# Side-chain swaps in a nanobody against a DUF2513 protein

The target is a DUF2513 domain-containing protein from Alteromonadaceae: MKPNIEYTAQILDKFESCEQPQLSFVELWNSFVLQEDSNEFVFHFRLLVENGLISRHDMISRPISSLGLHYSSPSDITIFDAQLRLTQQGHDFAKALNNREVLAKLKDGFKEAPFKVIFDGSQQLLTHFFKKKIDSLTAE

The starting nanobody, numbered sequentially along its chain: QVQLQESGGGLVQAGGSLRLSCAASGSVSSIDSMGWYRQAPGKQREFVAISKGEQKVTAGSVKGRFTISRDNAKNTVYLQMNSLEPEDTAVYYCNVGTKKGRYWGQGTQVTVSA

Predicted structure:
């Protein structure tokens, strides 16, 4: 199974569209597993936590069971509720992936790239488009 | 393209047990996951348990009381529900995941009386 940028953007957007400063893991689980494969959600969720984009509301990120995902064995999982938040890096990445032009360029050019390359590229692309917008607003 | 037949619901006293069954028919060769959700009156549908290959995922609220199992030869998923509480009262829905999407049963009522 390989990381999917659009799926990642959908997970991060749940936090960005929530009015509360934290999001229930059980609610997040239900949002994705009703419509999609639970393995795809678990895969991406673990990567987002590992890469420092999601943490528990009190800023801890391990063990993963403290965020609601408990393994009794590699194949036996229990879902517990926890209050989650995006980290600063999580917000930065979510903002970049919510930009339609940034997302399109990442999908086209960085589909197979390592996470760090995708993250750094997303920030550079967002900065580029923001600078371009400022230039157009100040041009005569 | 997948038809689901749920059974095993009913009325039971608190502390009792029920076993739900859901048999899939039709395009069953594409099934990769089978599971259970429930919906109590006035609440949103919530996850209970799912089985995919060797993997099982169970909601913590029912862990230790409910056990999911699957008979792949019969394309049937089971939910053994022990130590039932009034809070377990809900319509229980079978759910089947395929490459094309997810299919839902019509639901079976489980009512747990005090």
């Amino acid at each position: 199974m390989k990381p999917n940028i659009e799926y990642t953007a959908q997970i991060l957007d749940k936090f960005e569209s929530c009015e509360q400063p934290q999001l229930s893991f059980v609610e997040l689980w239900n949002s994705f597993v009703l419509q999609e494969d639970s393995n795809e959600f678990v895969f991406h969720f673990r990567l987002l936590v590992e890469n420092g984009l999601i943490s528990r509301h009190d800023m801890i990120s391990r063990p993963i069971s403290s965020l609601g995902l408990h393994y009794s064995s590699p194949s036996d999982i229990t879902i517990f509720d926890a209050q989650l938040r995006l980290t600063q890096q999580g917000h930065d990445f979510a903002k970049a992936l919510n930009n339609r032009e940034v997302l399109a360029k990442l999908k086209d050019g960085f589909k197979e790239a390592p996470f760090k390359v995708i993250f750094d590229g997303s920030q550079q692309l967002l900065t580029h488009f923001f600078k371009k917008k400022i230039d157009s607003l100040t041009a005569e | 393209q997948v038809q689901l037949q749920e059974s095993g619901g009913g009325l039971v006293q608190a502390g009792g047990s029920l076993r739900l069954s859901c048999a899939a028919s039709g395009s069953v060769s594409s099934i990769d996951s089978m599971g259970w959700y429930r919906q109590a009156p006035g609440k949103q549908r919530e996850f209970v348990a799912i089985s995919k290959g060797e993997q099982k995922v169970t909601a913590g609220s029912v862990k230790g009381r409910f056990t999911i199992s699957r008979d792949n030869a019969k394309n049937t998923v089971y939910l053994q529900m022990n130590s039932l509480e009034p809070e377990d009262t809900a319509v229980y829905y079978c759910n089947v995941g395929t490459k094309k999407g997810r299919y839902w049963g019509q639901g079976t009522q489980v009512t747990v009386s005090a």

All structures and binding changes here are computed predictions, not lab measurements.

## CDR2, CDR3 and the target's Asp37 loop

The first mutant makes two CDR2 swaps, Ile50Pro and Val57Ile, in the starting design, our initial reference. Ile50 only grazes target Ser38, while Val57 rests against target Trp29, Ile77 and Ile79. The pair is predicted to impair binding severely and is dropped. Ile57 misses Ile79, and binder Tyr37 loses its hydrogen bond to the backbone of target Val33. Proline may distort the strand leading into CDR2, though the two swaps aren't tested separately.

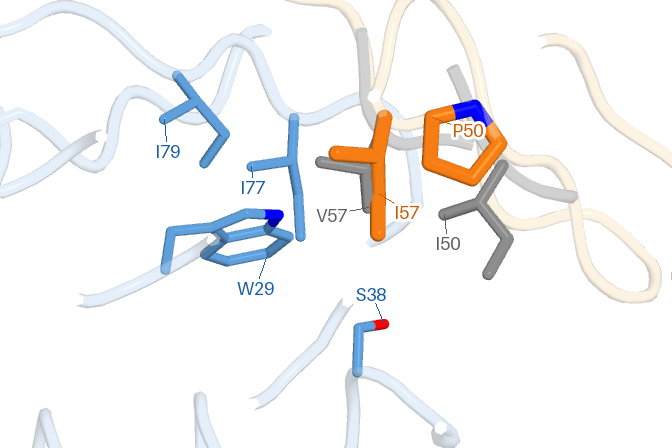
Ile50Pro and Val57Ile, with old side chains in gray, new ones in orange, and target Trp29, Ser38, Ile77 and Ile79 in blue. In every panel, a dashed line is a polar contact in that particular model; the description keeps to bonds found in a majority of the models.

Ile50Val shortens the same marginal side chain, and Arg102Gly removes a CDR3 side chain lying against target Gln35. Predicted binding is impaired, so the reference stands. Neither new residue keeps a steady contact, and binder Val57 slips off target Ile79. The loss of arginine's reach is a plausible cause.

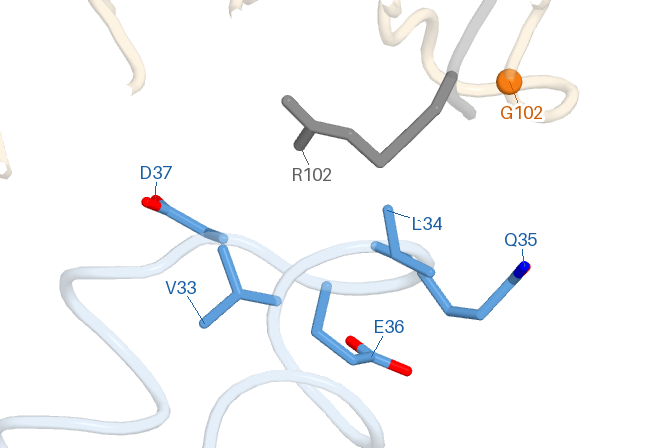
Arg102Gly beside target residues Val33 through Asp37.

Next come Lys52Asp and Val57Pro. Lys52 forms a salt bridge with target Asp37 and touches Asn39, while Val57 covers the target's hydrophobic patch around Trp29. This mutant is predicted to impair binding greatly. Asp52 hydrogen-bonds to target Ser38 and Asn39 but puts a negative charge beside Asp37, and binder Lys56 loses its backbone bond to target Ile77. Repulsion and disturbed strand pairing probably both contribute.

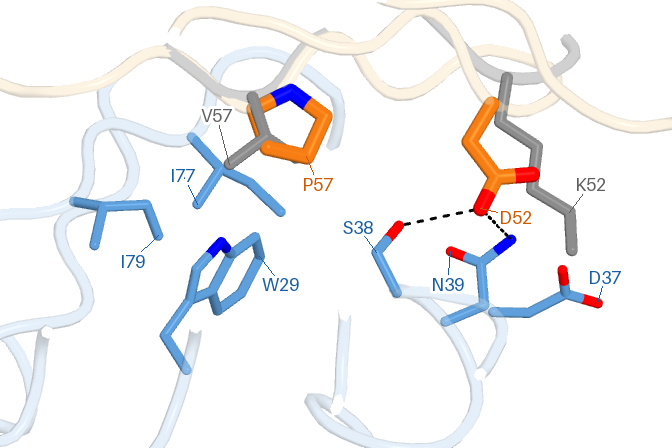
Lys52Asp and Val57Pro with target Trp29, Asp37, Ser38, Asn39, Ile77 and Ile79.

Lys52Ala with Arg102Ser trims the side chains that meet target Asp37 and Gln35, respectively. The swaps are predicted to impair binding and aren't kept. Both small residues merely brush the target, and binder Tyr37 and Phe47 lose their hydrogen bonds to target Val33 and Asn30. It looks as though too much contact is given up with little in return.

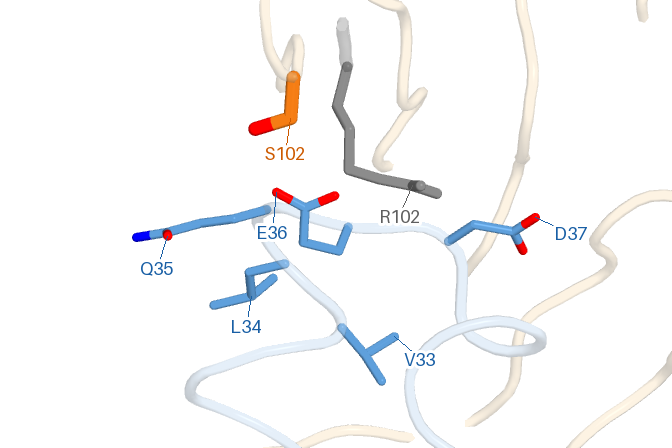
Arg102Ser and the target stretch from Val33 to Asp37.

Lys52Ser also replaces the partner of target Asp37, this time alongside Gly97Lys at a CDR3 position with no stable contact. Together they are predicted to improve binding, and this becomes the reference. Ser52 hydrogen-bonds to target Asn39, Lys97 lies against Asp37, and binder Arg102 gains hydrogen bonds to the backbone of target Val33 and Leu34. A likely reading is that CDR3 now supplies the positive charge near Asp37 and settles more closely onto the target.

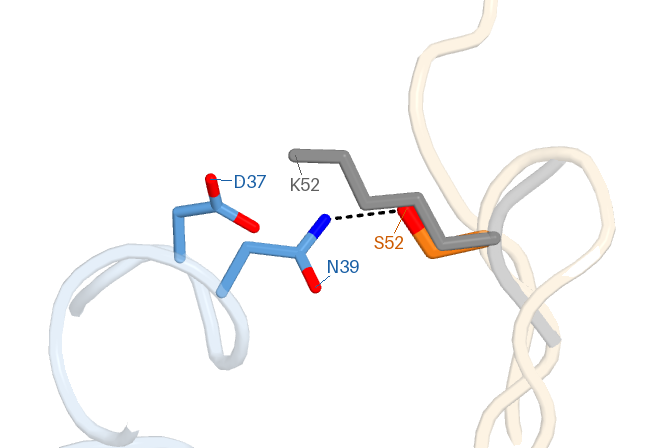
Lys52Ser next to target Asp37 and Asn39.

## The paired strands and the target's Val33 to Asn39 segment

Lys56Gln and Thr58Asp alter two residues that pair with the target backbone to backbone, Lys56 with Ser75 and Ile77, and Thr58 with Ile77 and Ile79. The prediction is impaired binding. The pairing survives, and Asp58 and binder Lys63 even add hydrogen bonds to target Thr78, so the contacts don't explain the loss. Possibly a more negative strand is unwelcome near target Asp76.

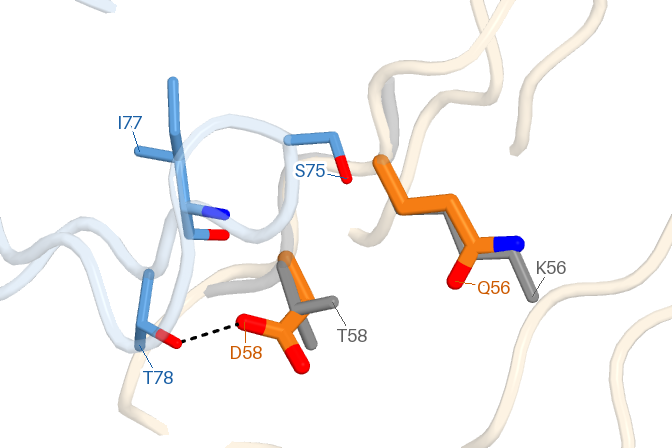
Lys56Gln and Thr58Asp opposite target Ser75, Ile77 and Thr78.

Now take Gln55Asn with Arg102Thr. Gln55 touches target Ser75 and Ile77, while Arg102 lies over target Leu34 and Gln35 and bonds to the backbone of Val33, Leu34 and Glu36. Predicted binding hardly moves, and the reference stays. Asn55 keeps only Ser75, and Thr102 bonds to the Gln35 backbone. Binder Lys97 leaves target Asp37 for Val33, Gln35 and Glu36, perhaps covering for the missing arginine.

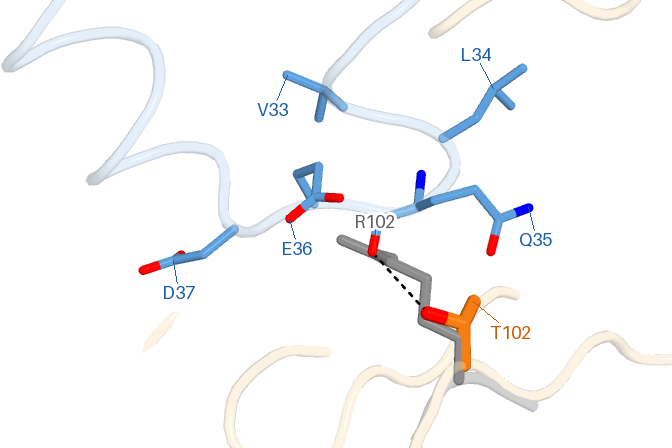
Arg102Thr alongside target Val33, Leu34, Gln35, Glu36 and Asp37.

Ser52Leu replaces the hydroxyl that bonds to target Asn39, and Arg102Glu reverses the charge facing the target backbone around Leu34. This combination is predicted to impair binding. The nanobody shifts position: Leu52 meets target Glu36 and Asp37, Glu102 finds no lasting partner, and binder Tyr37 and Phe47 come off target Leu34 and Trp29. Glutamate can't donate hydrogen bonds to backbone carbonyls, which may be part of the trouble.

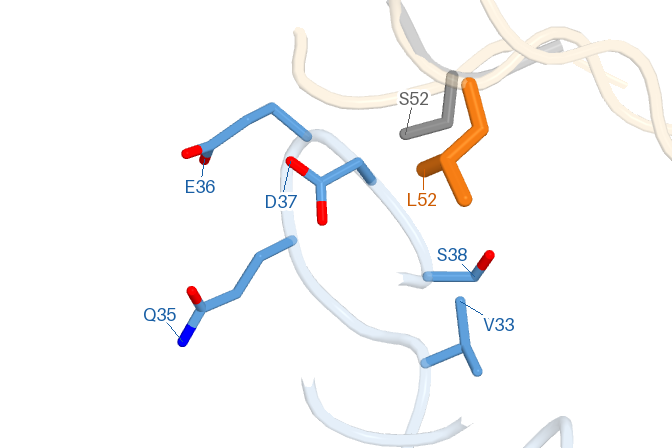
Ser52Leu near target Glu36, Asp37 and Ser38, with the old binder superimposed on the new pose.

Thr58Pro and Lys97Arg change the residue paired with target Ile77 and Ile79 and the one resting on target Asp37. Modelled binding is sharply impaired. The nanobody can't be placed reliably, so there are no new contacts to read. Proline is the stronger suspect, since it lacks the backbone NH used in strand pairing, but this mutant can't clear Arg97.

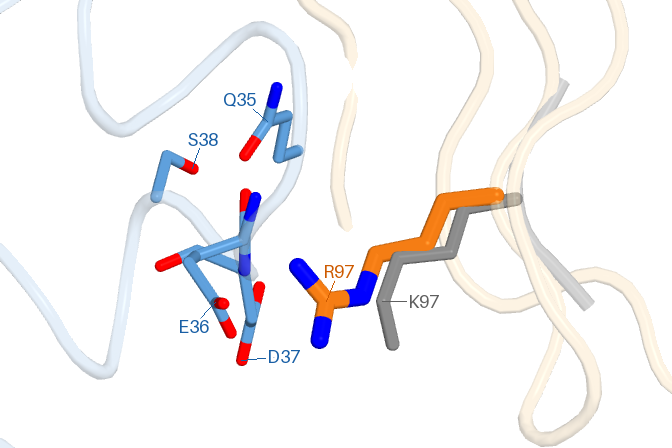
Lys97Arg near target Gln35 through Ser38, with the mutant superimposed on the earlier design's pose.

Ile50Thr and Glu54Phe swap residues that only skim target Ser38 and Ser75, respectively. They leave predicted binding essentially unchanged and aren't carried forward. Thr50 stays marginal, and Phe54 bonds to Ser75 through its backbone. Binder Arg45 picks up a contact with target Leu34 as Arg102 stops resting on it. Neither swapped side chain seems to do much at the interface.

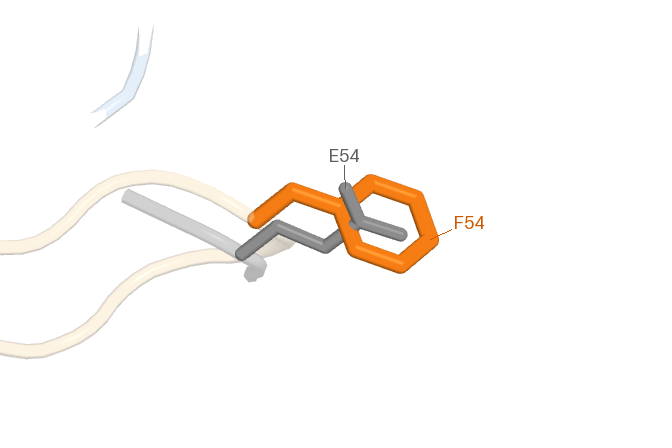
Glu54Phe, with no target residue near enough to draw.

With Gln55Met and Lys56Ile, hydrophobic side chains go into two positions that meet target Ser75 and Ile77. No real change in binding is predicted, so the reference holds. Met55 lies against target Ser38, Asn39 and Ile77, and Ile56 preserves the backbone pairing. That fits position 56 working mostly through its main chain.

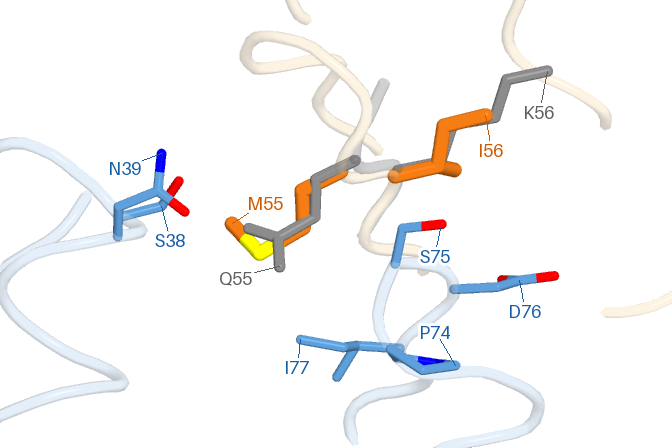
Gln55Met and Lys56Ile among target Ser38, Asn39 and Pro74 through Ile77.

Thr58Met and Arg102His revisit the strand residue paired with target Ile77 and Ile79 and the arginine spanning target Val33 to Glu36. They are predicted to impair binding. Met58 keeps its backbone bonds, and His102 keeps most of arginine's contacts, apart from the bond to Glu36. Histidine's shorter, mostly neutral side chain could matter, as could losing threonine's preference for strands, but the contacts alone say little.

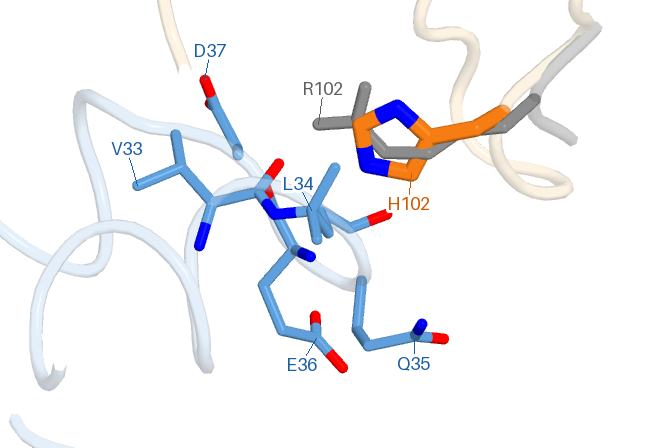
Arg102His facing target Val33 through Asp37.

## Around target Asp37, Ser38 and Asn39

Ser52Gln lengthens the residue bonded to target Asn39, and Lys56Arg changes one whose backbone pairs with target Ser75 and Ile77. Binding is predicted to stay about level, and neither swap is kept. Gln52 hydrogen-bonds to target Asp37, Ser38 and Asn39, and Arg56 adds a salt bridge to target Asp76. These extra polar contacts may only repay the cost of desolvating and ordering long side chains.

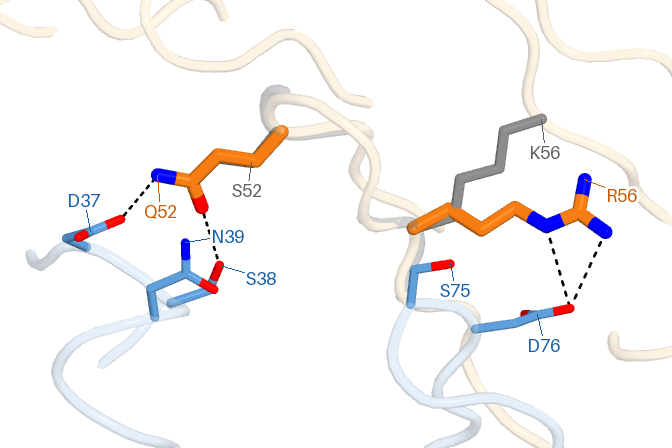
Ser52Gln and Lys56Arg with target Asp37, Ser38, Asn39, Ser75 and Asp76.

Ser33Glu changes a CDR1 residue with no steady contact, while Ser52Arg again replaces the partner of target Asn39. The mutant is predicted to improve binding and takes over as the reference. Arg52 and binder Lys97 both form salt bridges with target Asp37, Glu33 hydrogen-bonds to target Ser38, and binder Phe47 gains contact with target Val33. Glu33 also sits near the like-charged Asp37, but the two positive residues plausibly offset that.

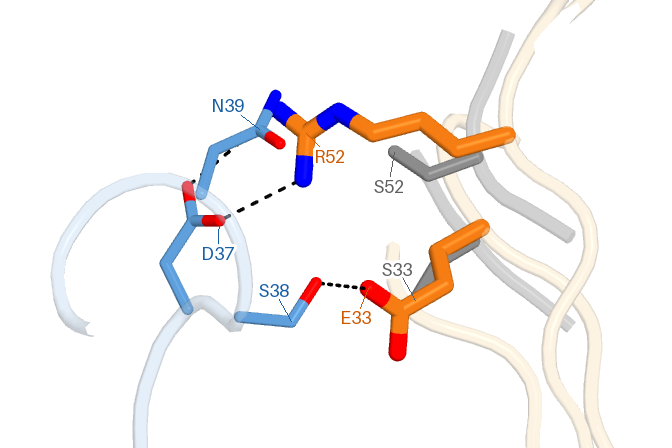
Ser33Glu and Ser52Arg around target Asp37, Ser38 and Asn39.

Arg52Gln removes one of those bridges to target Asp37, and Ala59Ser alters a residue just within reach of target Thr78 and Ile79. The predicted effect on binding is negligible, so Arg52 and Ala59 remain. Gln52 hydrogen-bonds to target Asp37, Ser38 and Asn39, binder Glu33 no longer crowds Asp37, and Ser59 stays peripheral. A neutral hydrogen-bond network can apparently stand in for the salt bridge.

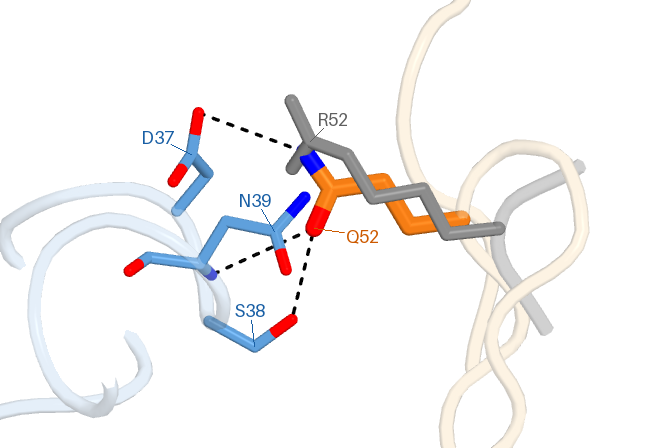
Arg52Gln beside target Asp37, Ser38 and Asn39.

Glu33Asn and Arg52His replace the residues that bond to target Ser38 and bridge to target Asp37. Here the swaps are predicted to impair binding. Asn33 scarcely reaches Asp37, His52 engages only target Asn39, and binder Lys97 loses its salt bridge too. Leaving Asp37 without either bridge, and with no hydrogen bond in their place, is a reasonable explanation.

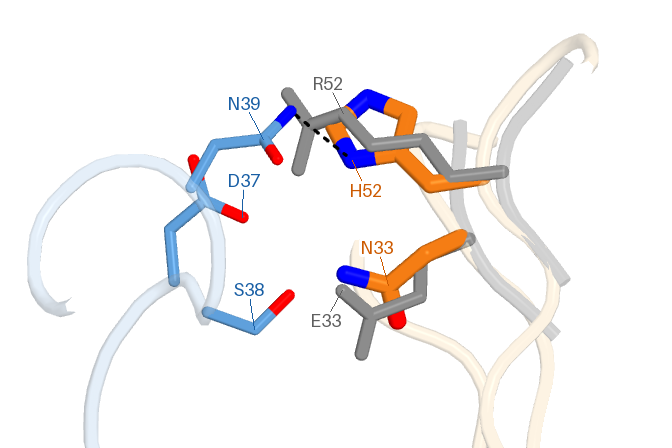
Glu33Asn and Arg52His at target residues Asp37 to Asn39.

## Target Trp29 and the Asp76 to Ile79 strand

Ile50Ser shrinks the residue grazing target Ser38, and Val57Ile enlarges the one on target Trp29, Ile77 and Ile79. The two are predicted to improve binding, and both join the reference. Ser50 has no steady contact, Ile57 covers the whole patch, and binder Tyr37 and Gln55 gain contacts with target Val33 and Asn39, respectively. Isoleucine may fill the patch better, or serine may let its neighbors settle. Val57Ile also appeared with Ile50Pro, which points to proline as the problem there, although the background has since changed.

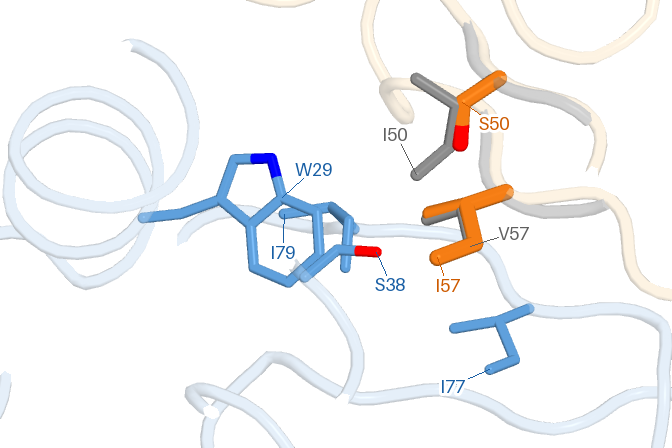
Ile50Ser and Val57Ile with target Trp29, Ser38, Ile77 and Ile79.

Thr58Arg and Lys97Gln change the strand residue paired with target Ile77 and Ile79 and the lysine bridging to target Asp37. Predicted binding comes out much the same, so the reference is retained. Arg58 keeps the pairing, bonds to target Thr78 and forms a salt bridge with target Asp76, while binder Lys63 loses its own bridge there. Gln97 makes no lasting contact. Gains and losses may simply cancel.

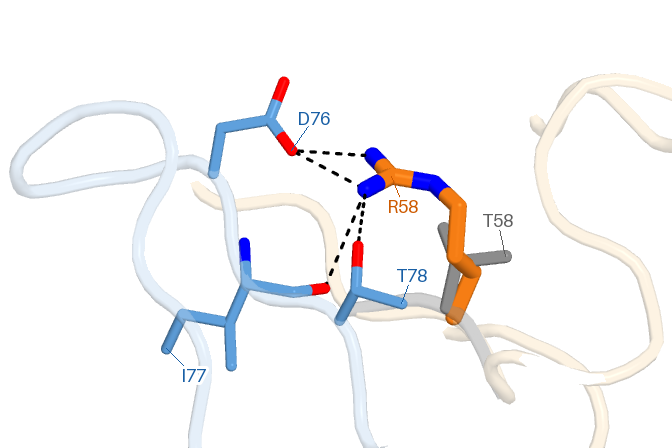
Thr58Arg across from target Asp76, Ile77 and Thr78.

## The interface as a whole

The best design overall carries Ser33Glu, Ile50Ser, Lys52Arg, Val57Ile and Gly97Lys, which together are predicted to improve binding greatly over the start.

Its sequence: QVQLQESGGGLVQAGGSLRLSCAASGSVSSIDEMGWYRQAPGKQREFVASSRGEQKITAGSVKGRFTISRDNAKNTVYLQMNSLEPEDTAVYYCNVKTKKGRYWGQGTQVTVSA

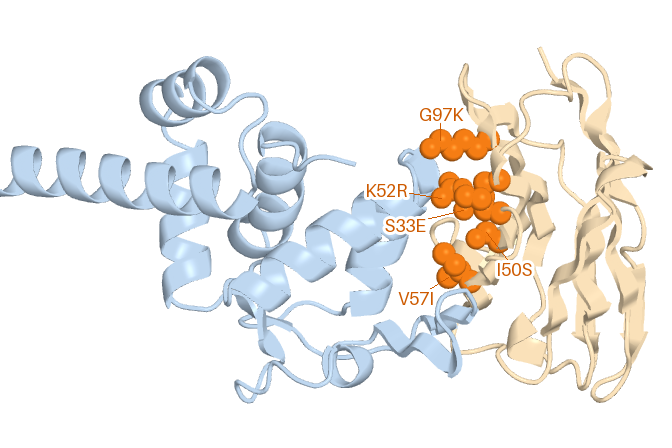
The final complex, with the target in pale blue, the binder in pale orange and the side chains that differ from the start as orange spheres.

The predictions favor a binder that pairs its backbone at positions 56, 58 and 60 with target Ser75, Ile77 and Ile79, and puts a branched hydrophobic side chain such as Ile57 on target Trp29, Ile77 and Ile79. Position 56 accepts varied side chains, while 58 does best in designs with threonine or arginine. The binder's framework adds Tyr37, Arg45, Phe47 and Trp104 over target Trp29, Val33 and Leu34, plus Lys63 at target Asp76, though none of these was swapped.

At target Asp37 to Asn39, the favored arrangement is a long hydrogen-bond donor at binder position 52, arginine or glutamine, supported by Lys97 and Glu33. Arginine is the safest choice at 102, along the target backbone around Leu34, with threonine tolerated in one mutant. Position 50 can be small and polar.

The predictions argue against proline at binder positions 50, 57 or 58, and against acidic residues at 52, 58 or 102. Every mutant carries two swaps, so these preferences for single positions remain inferences.